The target is a phage tail assembly protein from Nitrobacteraceae, or possibly one domain of it.

Target sequence: MTGPVMEVQLTQPVNIDGVAYDKLAVASLDAIARFNTAGPERVLLSMSRVFGVPRRVIRHLTNEDTQRAGDLIVQFLNDAARASRQFEI

The site was mostly helical, running from P40 and V43 through the stretch around N63 to V74 and beyond, with a few loop residues alongside. The binder was a 123-residue nanobody, numbered sequentially along its chain rather than by an antibody scheme.

Starting binder: QVQLVESGGGLAKPGGSLRLSCVATGTIGLVLGSGWYRQAPGKDRELVAEINIFSRTNYADSVKGRFTISRDDAKNAVYLQMSDLKSEDTAVYYCNIPGLYRDDYEVTHYSYWGQGTRVTVSS

Predicted structure:
Amino acid sequence: MTGPVMEVQLTQPVNIDGVAYDKLAVASLDAIARFNTAGPERVLLSMSRVFGVPRRVIRHLTNEDTQRAGDLIVQFLNDAARASRQFEI
Amino acid sequence: QVQLVESGGGLAKPGGSLRLSCVATGTIGLVLGSGWYRQAPGKDRELVAEINIFSRTNYADSVKGRFTISRDDAKNAVYLQMSDLKSEDTAVYYCNIPGLYRDDYEVTHYSYWGQGTRVTVSS
Repeated sequence: MTGPVMEVQLTQPVNIDGVAYDKLAVASLDAIARFNTAGPERVLLSMSRVFGVPRRVIRHLTNEDTQRAGDLIVQFLNDAARASRQFEI
Repeated sequence: QVQLVESGGGLAKPGGSLRLSCVATGTIGLVLGSGWYRQAPGKDRELVAEINIFSRTNYADSVKGRFTISRDDAKNAVYLQMSDLKSEDTAVYYCNIPGLYRDDYEVTHYSYWGQGTRVTVSS
């Protein structure tokens, strides 16, 4: 029995204002449901809300870690869509 | 479908310069970043330079100070300015563009690769 992955271990930790971030964990499923893909600023705000970290943390991710965070968000979005379809007549 | 076309490769002398271009065409969703990779004969493909959706850049140590990645969002293009070229820069260079595409049913994470452009640096 496996549930969805809830976090991404960063390959390149981010240090912002003396705080080290070595992983991103989903802090808000509502923010995933409301994820806004309309350009870089909306993506930045959405990821910040999903993971509950300052925008500067999201802004400093590598491409690899950004993609891994994106994969996690996609997983939850698609799982929610499948669950909704299963409950419809 | 997205197609990537790399260009700008060729023959250069040591100390010379080349500018690689990668232009994406087709149905382009949200681009999460762009990168240039290279593969020399008999070696694994390695990251050369990358720029994420938020404009943060990262470079392989071997090219820092000599190469600059940039992008032009209006043209869906990414560039690699290569300066002070060395023989060890000889490789096929590949453009990679990861992103998200959303349709009515789901979100897909894509990663498109170009076919490569050859760079040869020789005396």

At the start, the binder's CDR1 and CDR2 covered the region around target V43 and N63, while CDR3 lay along target Q67, D71, V74 and N78. Every structure and every change in binding described here was computed, not measured. Each mutant was compared with its parent, the best design up to that point.

## Mutant 1: R56N+H109Y

With R56N+H109Y introduced, binding was predicted to weaken. In the parent, R56 in CDR2 hydrogen-bonded to the backbone of target H60, and H109 in CDR3 to target D71. Asparagine has less reach than arginine and tyrosine is bulkier than histidine, so either bond might have suffered, but the mutant could not be placed reliably enough to check.

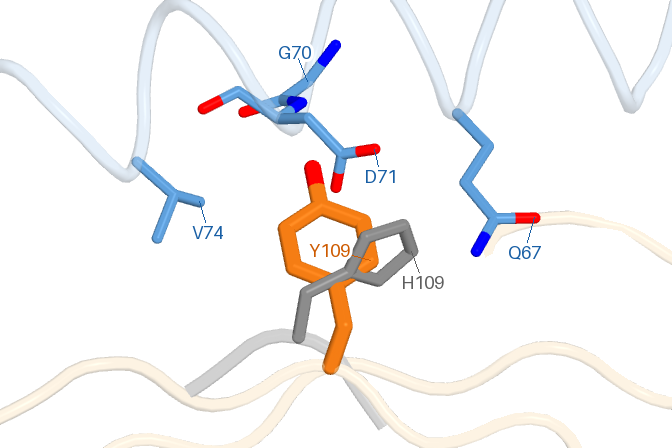
H109Y beside target Q67, G70, D71 and V74, with the old side chain gray, the new one orange and target residues blue. Each close-up shows one of several predicted models, with close polar atoms joined by dashes; the text goes by what most predictions agree on, which may be fewer bonds.

## Mutant 2: L30G+I53L

The takeaway for L30G+I53L was a large predicted loss of binding. L30 in CDR1 had rested against target T37 and V43, and I53 in CDR2 against P40 and V43. No dependable pose emerged. Removing one side chain and reshaping the other plausibly left V43 poorly covered.

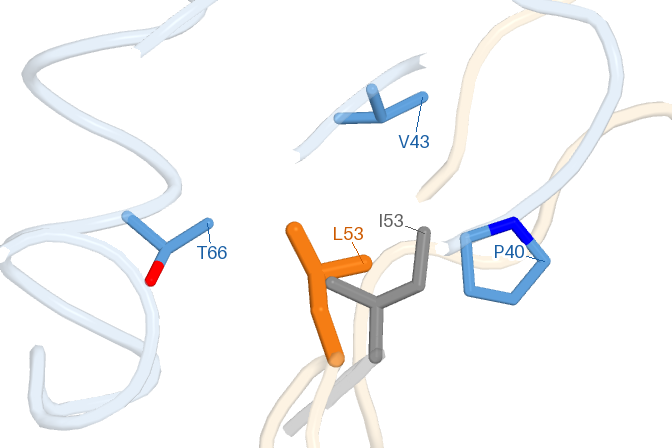
I53L, overlaid on the parent's pose, near target P40, V43 and T66.

## Mutant 3: G33P+L100T

The computed effect of G33P+L100T was strongly unfavorable. G33 in CDR1 had only grazed target N63, while L100 in CDR3 sat against V74. The mutant's placement was uncertain. Proline could have strained the backbone, or the smaller, more polar threonine could have covered V74 less well.

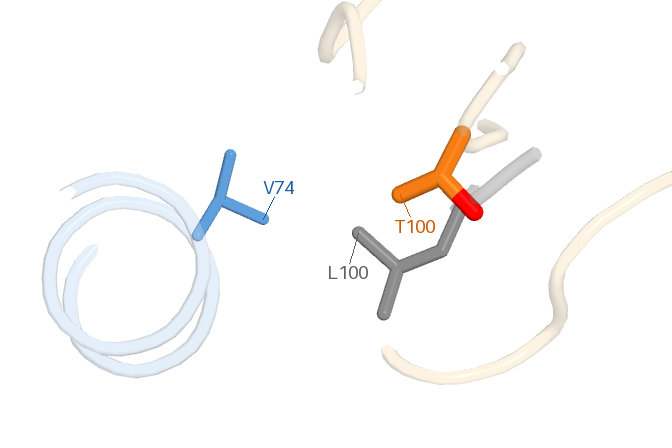
L100T, overlaid on the parent's pose, near target V74.

## Mutant 4: I53L+F54I

When I53L+F54I went into the parent, predicted binding fell sharply. Next to I53, the ring of F54 had contacted target V43, L44, I58 and R59. No trustworthy complex was obtained. Both replacements were still hydrophobic, which suggested that shape mattered on this patch too.

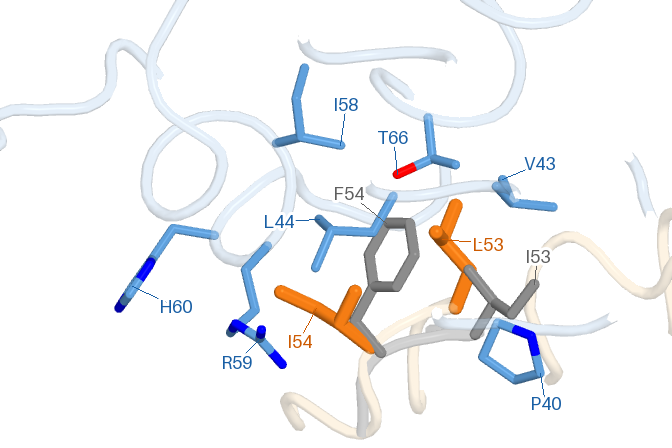
F54I and I53L, overlaid on the parent's pose, near target P40, V43, L44, I58, R59, H60 and T66.

## Mutant 5: L32I+E106R

With L32I+E106R, binding was expected to weaken greatly. L32 in CDR1 had brushed target N63 and T66, and E106 in CDR3 had brushed N78 and R82. An arginine near R82 might be repelled, but the mutant's pose was unresolved, and such light contacts did not clearly explain the loss.

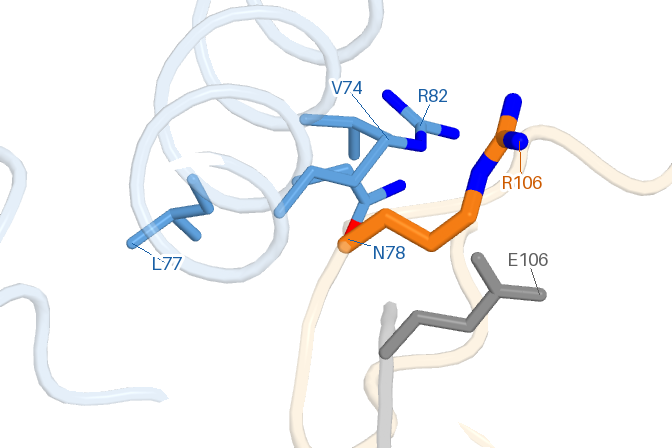
E106R, overlaid on the parent's pose, near target V74, L77, N78 and R82.

## Mutant 6: P98Y+L100F

For P98Y+L100F, the result was a large predicted gain. In CDR3, Y98 lay against target Q67 as the proline had, and F100 kept V74 while also reaching T37. The broader aromatic side chains probably filled the interface better, though their contributions could not be separated.

CDR2 adjusted too. N52 and the backbone of R56 gained hydrogen bonds to target N63, while E50 lost its bond to N63 and N52 lost one to the L61 backbone. This mutant became the parent.

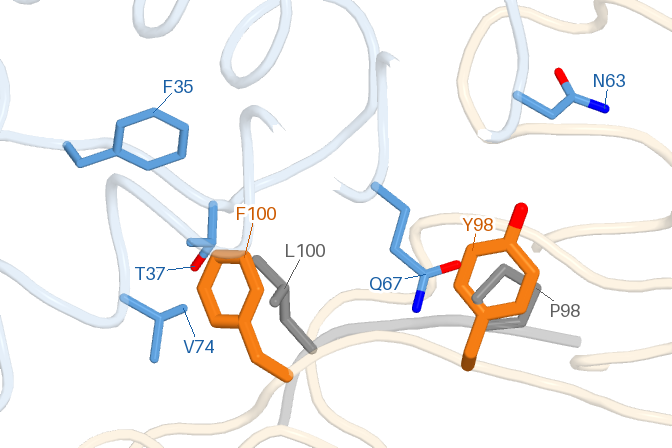
L100F and P98Y near target F35, T37, N63, Q67 and V74.

## Mutant 7: L30I+G33L

The modelled effect of L30I+G33L was unfavorable. I30 kept target T37 but lost V43, and L33 reached N63, where glycine had made no steady contact. Binder E50 and Y98 gained hydrogen bonds to N63 and D71, respectively, so added contacts did not guarantee a better design.

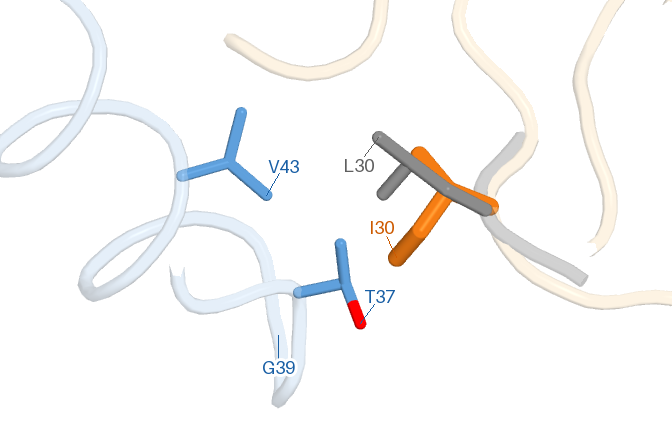
L30I near target T37, G39 and V43.

## Mutant 8: I53W+E106Q

Putting I53W+E106Q into the parent weakened predicted binding considerably. W53 added target L44 to the contacts with P40 and V43, while Q106, now uncharged, only skimmed N78. The binder shifted, with L30 leaving target T37 and N52 losing hold of N63. Tryptophan may have been too large for the original arrangement.

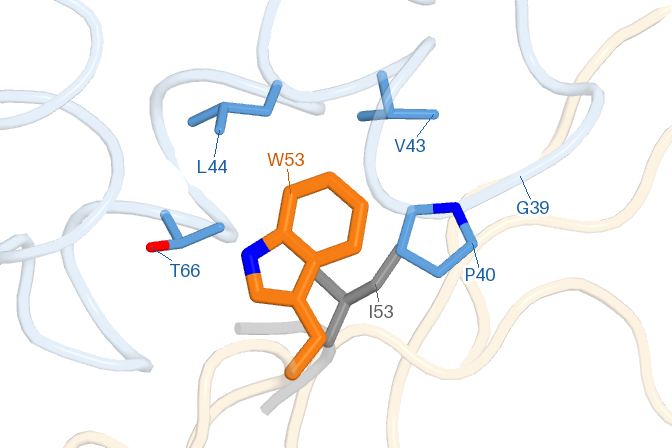
I53W near target G39, P40, V43, L44 and T66.

## Mutant 9: I53H+V107L

With I53H+V107L, binding was predicted to drop steeply. The more polar H53 kept target P40 but lost V43. In CDR3, L107 kept V74 but lost valine's contact with L77 and its backbone hydrogen bond to N78. The binder again shifted and N52 let go of N63, a movement either substitution could have caused.

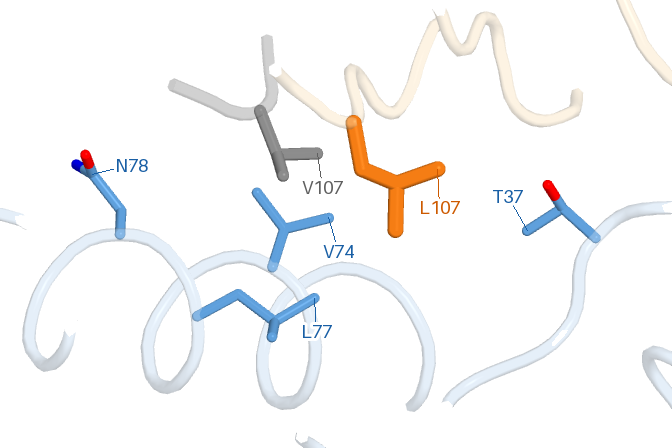
V107L near target T37, V74, L77 and N78.

## Mutant 10: F54I+H109K

The upshot of F54I+H109K was much poorer predicted binding. In this parent, F54 touched target V43, L44, M47, I58, R59 and T66, and H109 hydrogen-bonded to D71. The mutant had no reliable placement. Lysine could in principle pair with D71, whereas isoleucine seemed unlikely to fill the ring's space, though neither was tested alone.

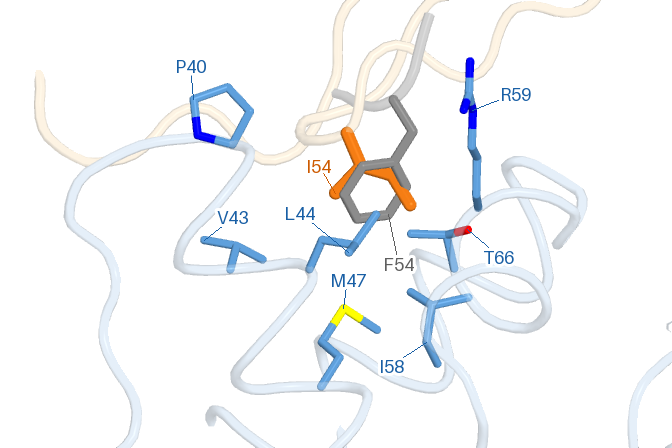
F54I near target P40, V43, L44, M47, I58, R59 and T66.

## Mutant 11: Y98W+F100A

The computed effect of Y98W+F100A was heavily unfavorable. W98 touched target N63 as well as Q67, while A100 kept V74 but no longer reached T37. The binder moved, losing backbone hydrogen bonds from R56 to target N63 and from Y105 to R85. Enlarging one side chain while shrinking the other probably upset how CDR3 sat.

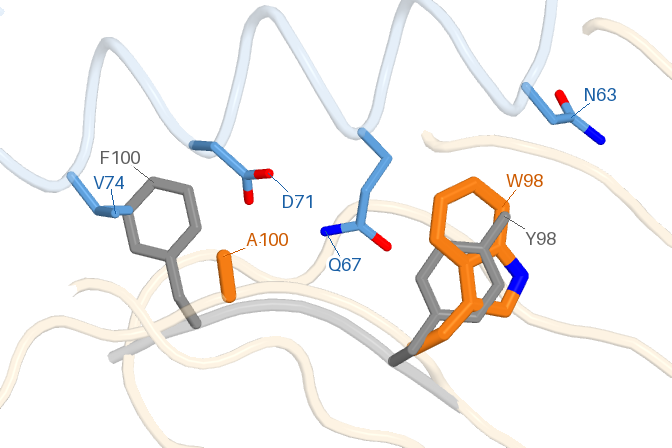
F100A and Y98W, with the parent overlaid on the new pose, near target N63, Q67, D71 and V74.

## Mutant 12: N52H+F54W

When N52H+F54W was introduced, predicted binding was greatly weakened. H52 traded the hydrogen bond to target N63 for bonds to the R59 and L61 backbone. W54 kept the phenylalanine's contacts and bonded to the P40 backbone, but neighboring I53 lost V43. The larger side chains may have crowded CDR2, though the contacts alone did not explain so large a drop.

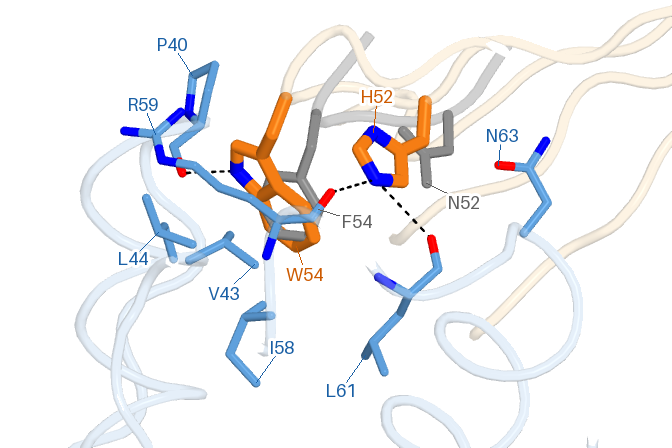
F54W and N52H near target P40, V43, L44, I58, R59, L61 and N63.

## Mutant 13: L30R+V107P

With L30R+V107P, binding was expected to be far weaker. The mutant could not be positioned with confidence. Arginine brought a charge to where leucine had met target T37 and V43. Proline, which has no backbone NH, might have disrupted the backbone bond from position 107 to target N78.

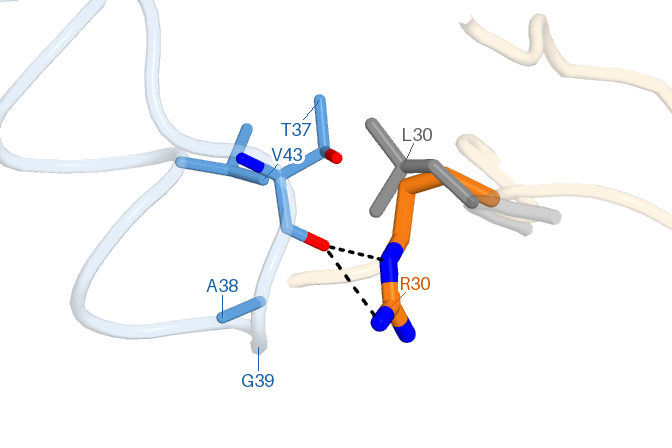
L30R near target T37, A38, G39 and V43.

## Mutant 14: L30T+Y105G

The takeaway for L30T+Y105G was that predicted binding deteriorated. T30 hydrogen-bonded to the backbone of target T37 but no longer reached V43. G105 lost the backbone bond that Y105 had made to target R85, perhaps because glycine loosened CDR3.

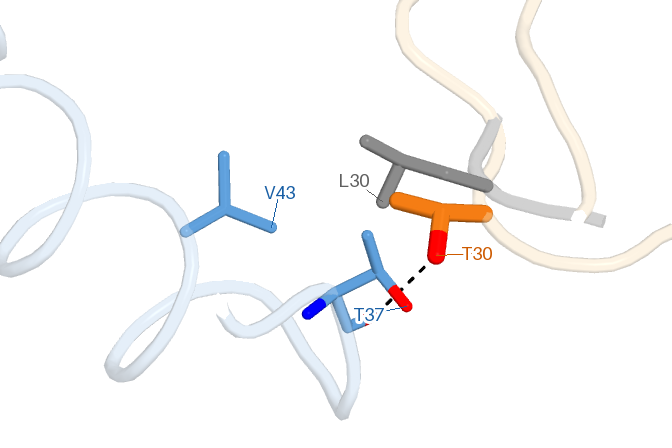
L30T near target T37 and V43.

## Mutant 15: Y101D+V107Y

The modelled effect of Y101D+V107Y was favorable. Position 101 in CDR3 made no steady target contact before or after. Y107 preserved valine's contacts with target V74 and L77 and its backbone bond to N78, while F100 gained G70 and D71. The tyrosine ring may have covered the helix better, but an indirect effect of D101 was also possible. Both substitutions were carried forward.

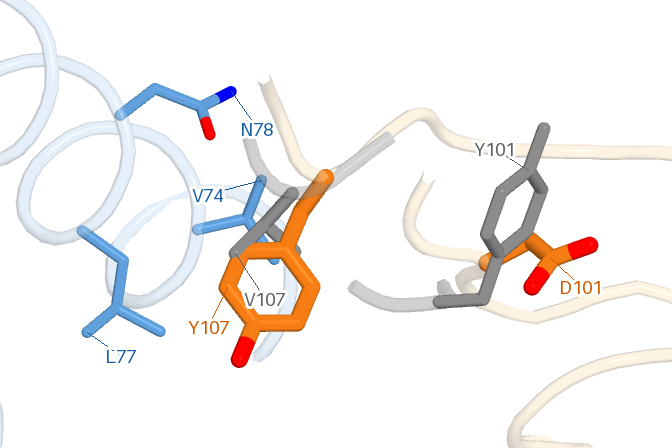
V107Y and Y101D, shown with target V74, L77 and N78.

## Mutant 16: T108Y+H109N

Adding T108Y+H109N to the parent improved predicted binding. Y108 just reached target V74, where threonine had made no steady contact. H109 had only skimmed Q67 and D71 in this parent, whereas N109 hydrogen-bonded to D71 and lay against D71 and V74. F100 exchanged G70 and D71 for T37. The compact amide probably suited the carboxylate of D71, although Y108 may have helped. This mutant became the parent.

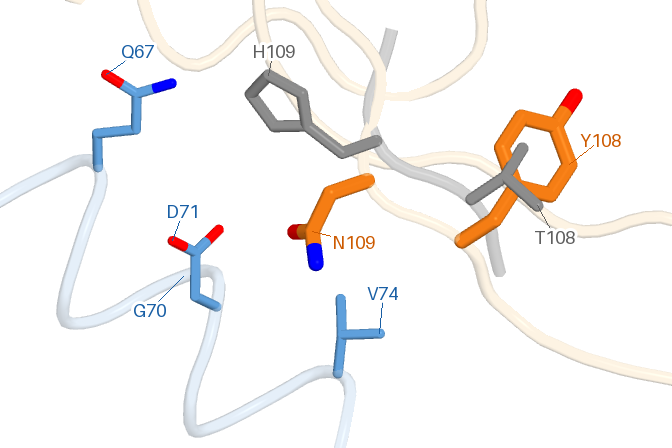
H109N and T108Y near target Q67, G70, D71 and V74.

## Mutant 17: G33L+S111G

With G33L+S111G, binding was predicted to weaken. Position 111 in CDR3 had no steady target contact either way. As in mutant 7, L33 met target N63 and Y98 gained a bond to D71, but here binder E106 lost a salt bridge to R82. Leucine may have been an awkward neighbor for polar N63.

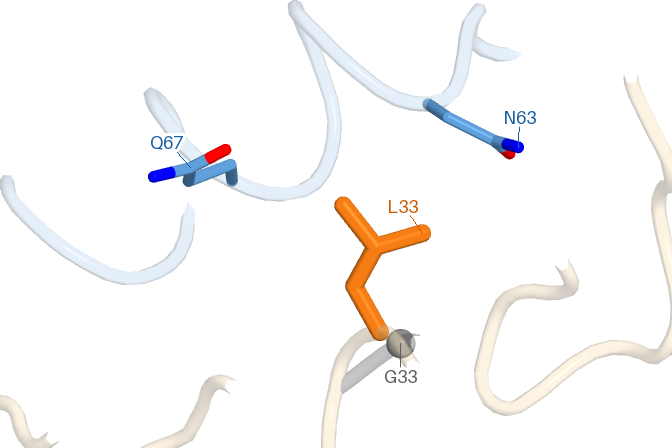
G33L near target N63 and Q67.

## Mutant 18: L30I+S55G

For L30I+S55G, the result was poorer predicted binding. I30 again kept target T37 and lost V43, while position 55 in CDR2 made no steady contact as serine or glycine. Isoleucine's earlier branching may have fitted less well, or glycine may have loosened the loop.

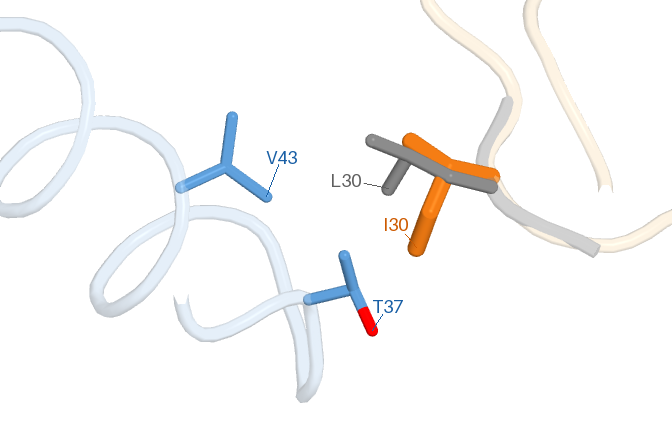
L30I near target T37 and V43.

## Mutant 19: L30I+Y105G

The computed effect of L30I+Y105G was unfavorable. This time I30 kept both target T37 and V43, so losing V43 could not explain every L30I result. G105 only grazed target R85 and lacked the backbone hydrogen bond, a loss shared with mutant 14.

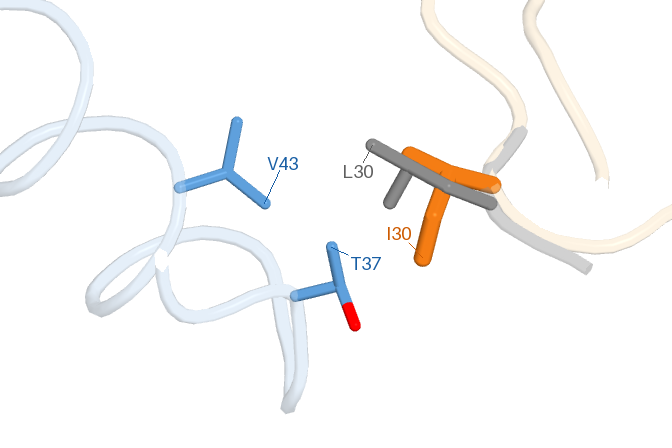
L30I beside target T37 and V43.

## The final design

The best design overall was mutant 16, carrying P98Y+L100F+Y101D+V107Y+T108Y+H109N, all in CDR3. It was predicted to bind far better than the starting nanobody, and its modelled interface was confident.

Final binder: QVQLVESGGGLAKPGGSLRLSCVATGTIGLVLGSGWYRQAPGKDRELVAEINIFSRTNYADSVKGRFTISRDDAKNAVYLQMSDLKSEDTAVYYCNIYGFDRDDYEYYNYSYWGQGTRVTVSS

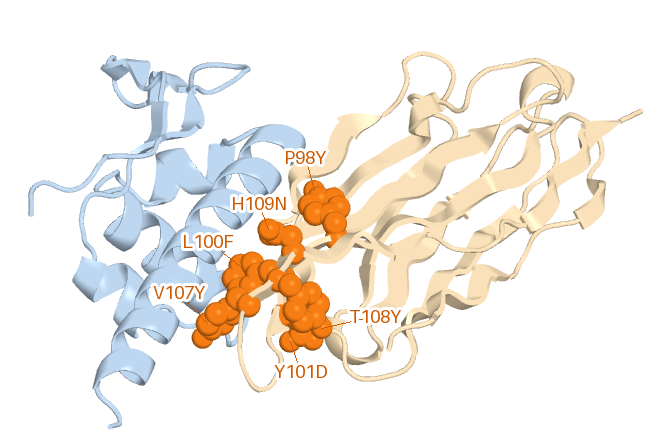
The whole final complex, with the target pale blue, the binder pale orange and side chains that differ from the start as orange spheres.

## What the predictions favored

Around target V43, the predictions favored closely fitted hydrophobic side chains: binder L30 against T37 and V43, I53 against P40 and V43, and F54 against V43, L44, M47, I58 and R59. Target N63 was best served by polar partners, binder E50 and N52, with R56 bonding to the H60 backbone nearby.

Along the surface facing CDR3, they favored aromatics: binder Y98 on target Q67, F100 on T37 and V74, and Y107 on L77 and N78. Polar contacts completed the interface, with binder N109 bonded to target D71, acidic E106 paired with R82, and the backbones of Y107 and Y105 bonded to N78 and R85.

Because substitutions came in pairs, the things to avoid were inferences. Every mutant that replaced binder L30, I53 or F54 fared worse, even with similar side chains. The predictions also went against mutants with leucine or proline at 33, a small side chain at 100, glycine at 105, no negative charge at 106, or proline at 107.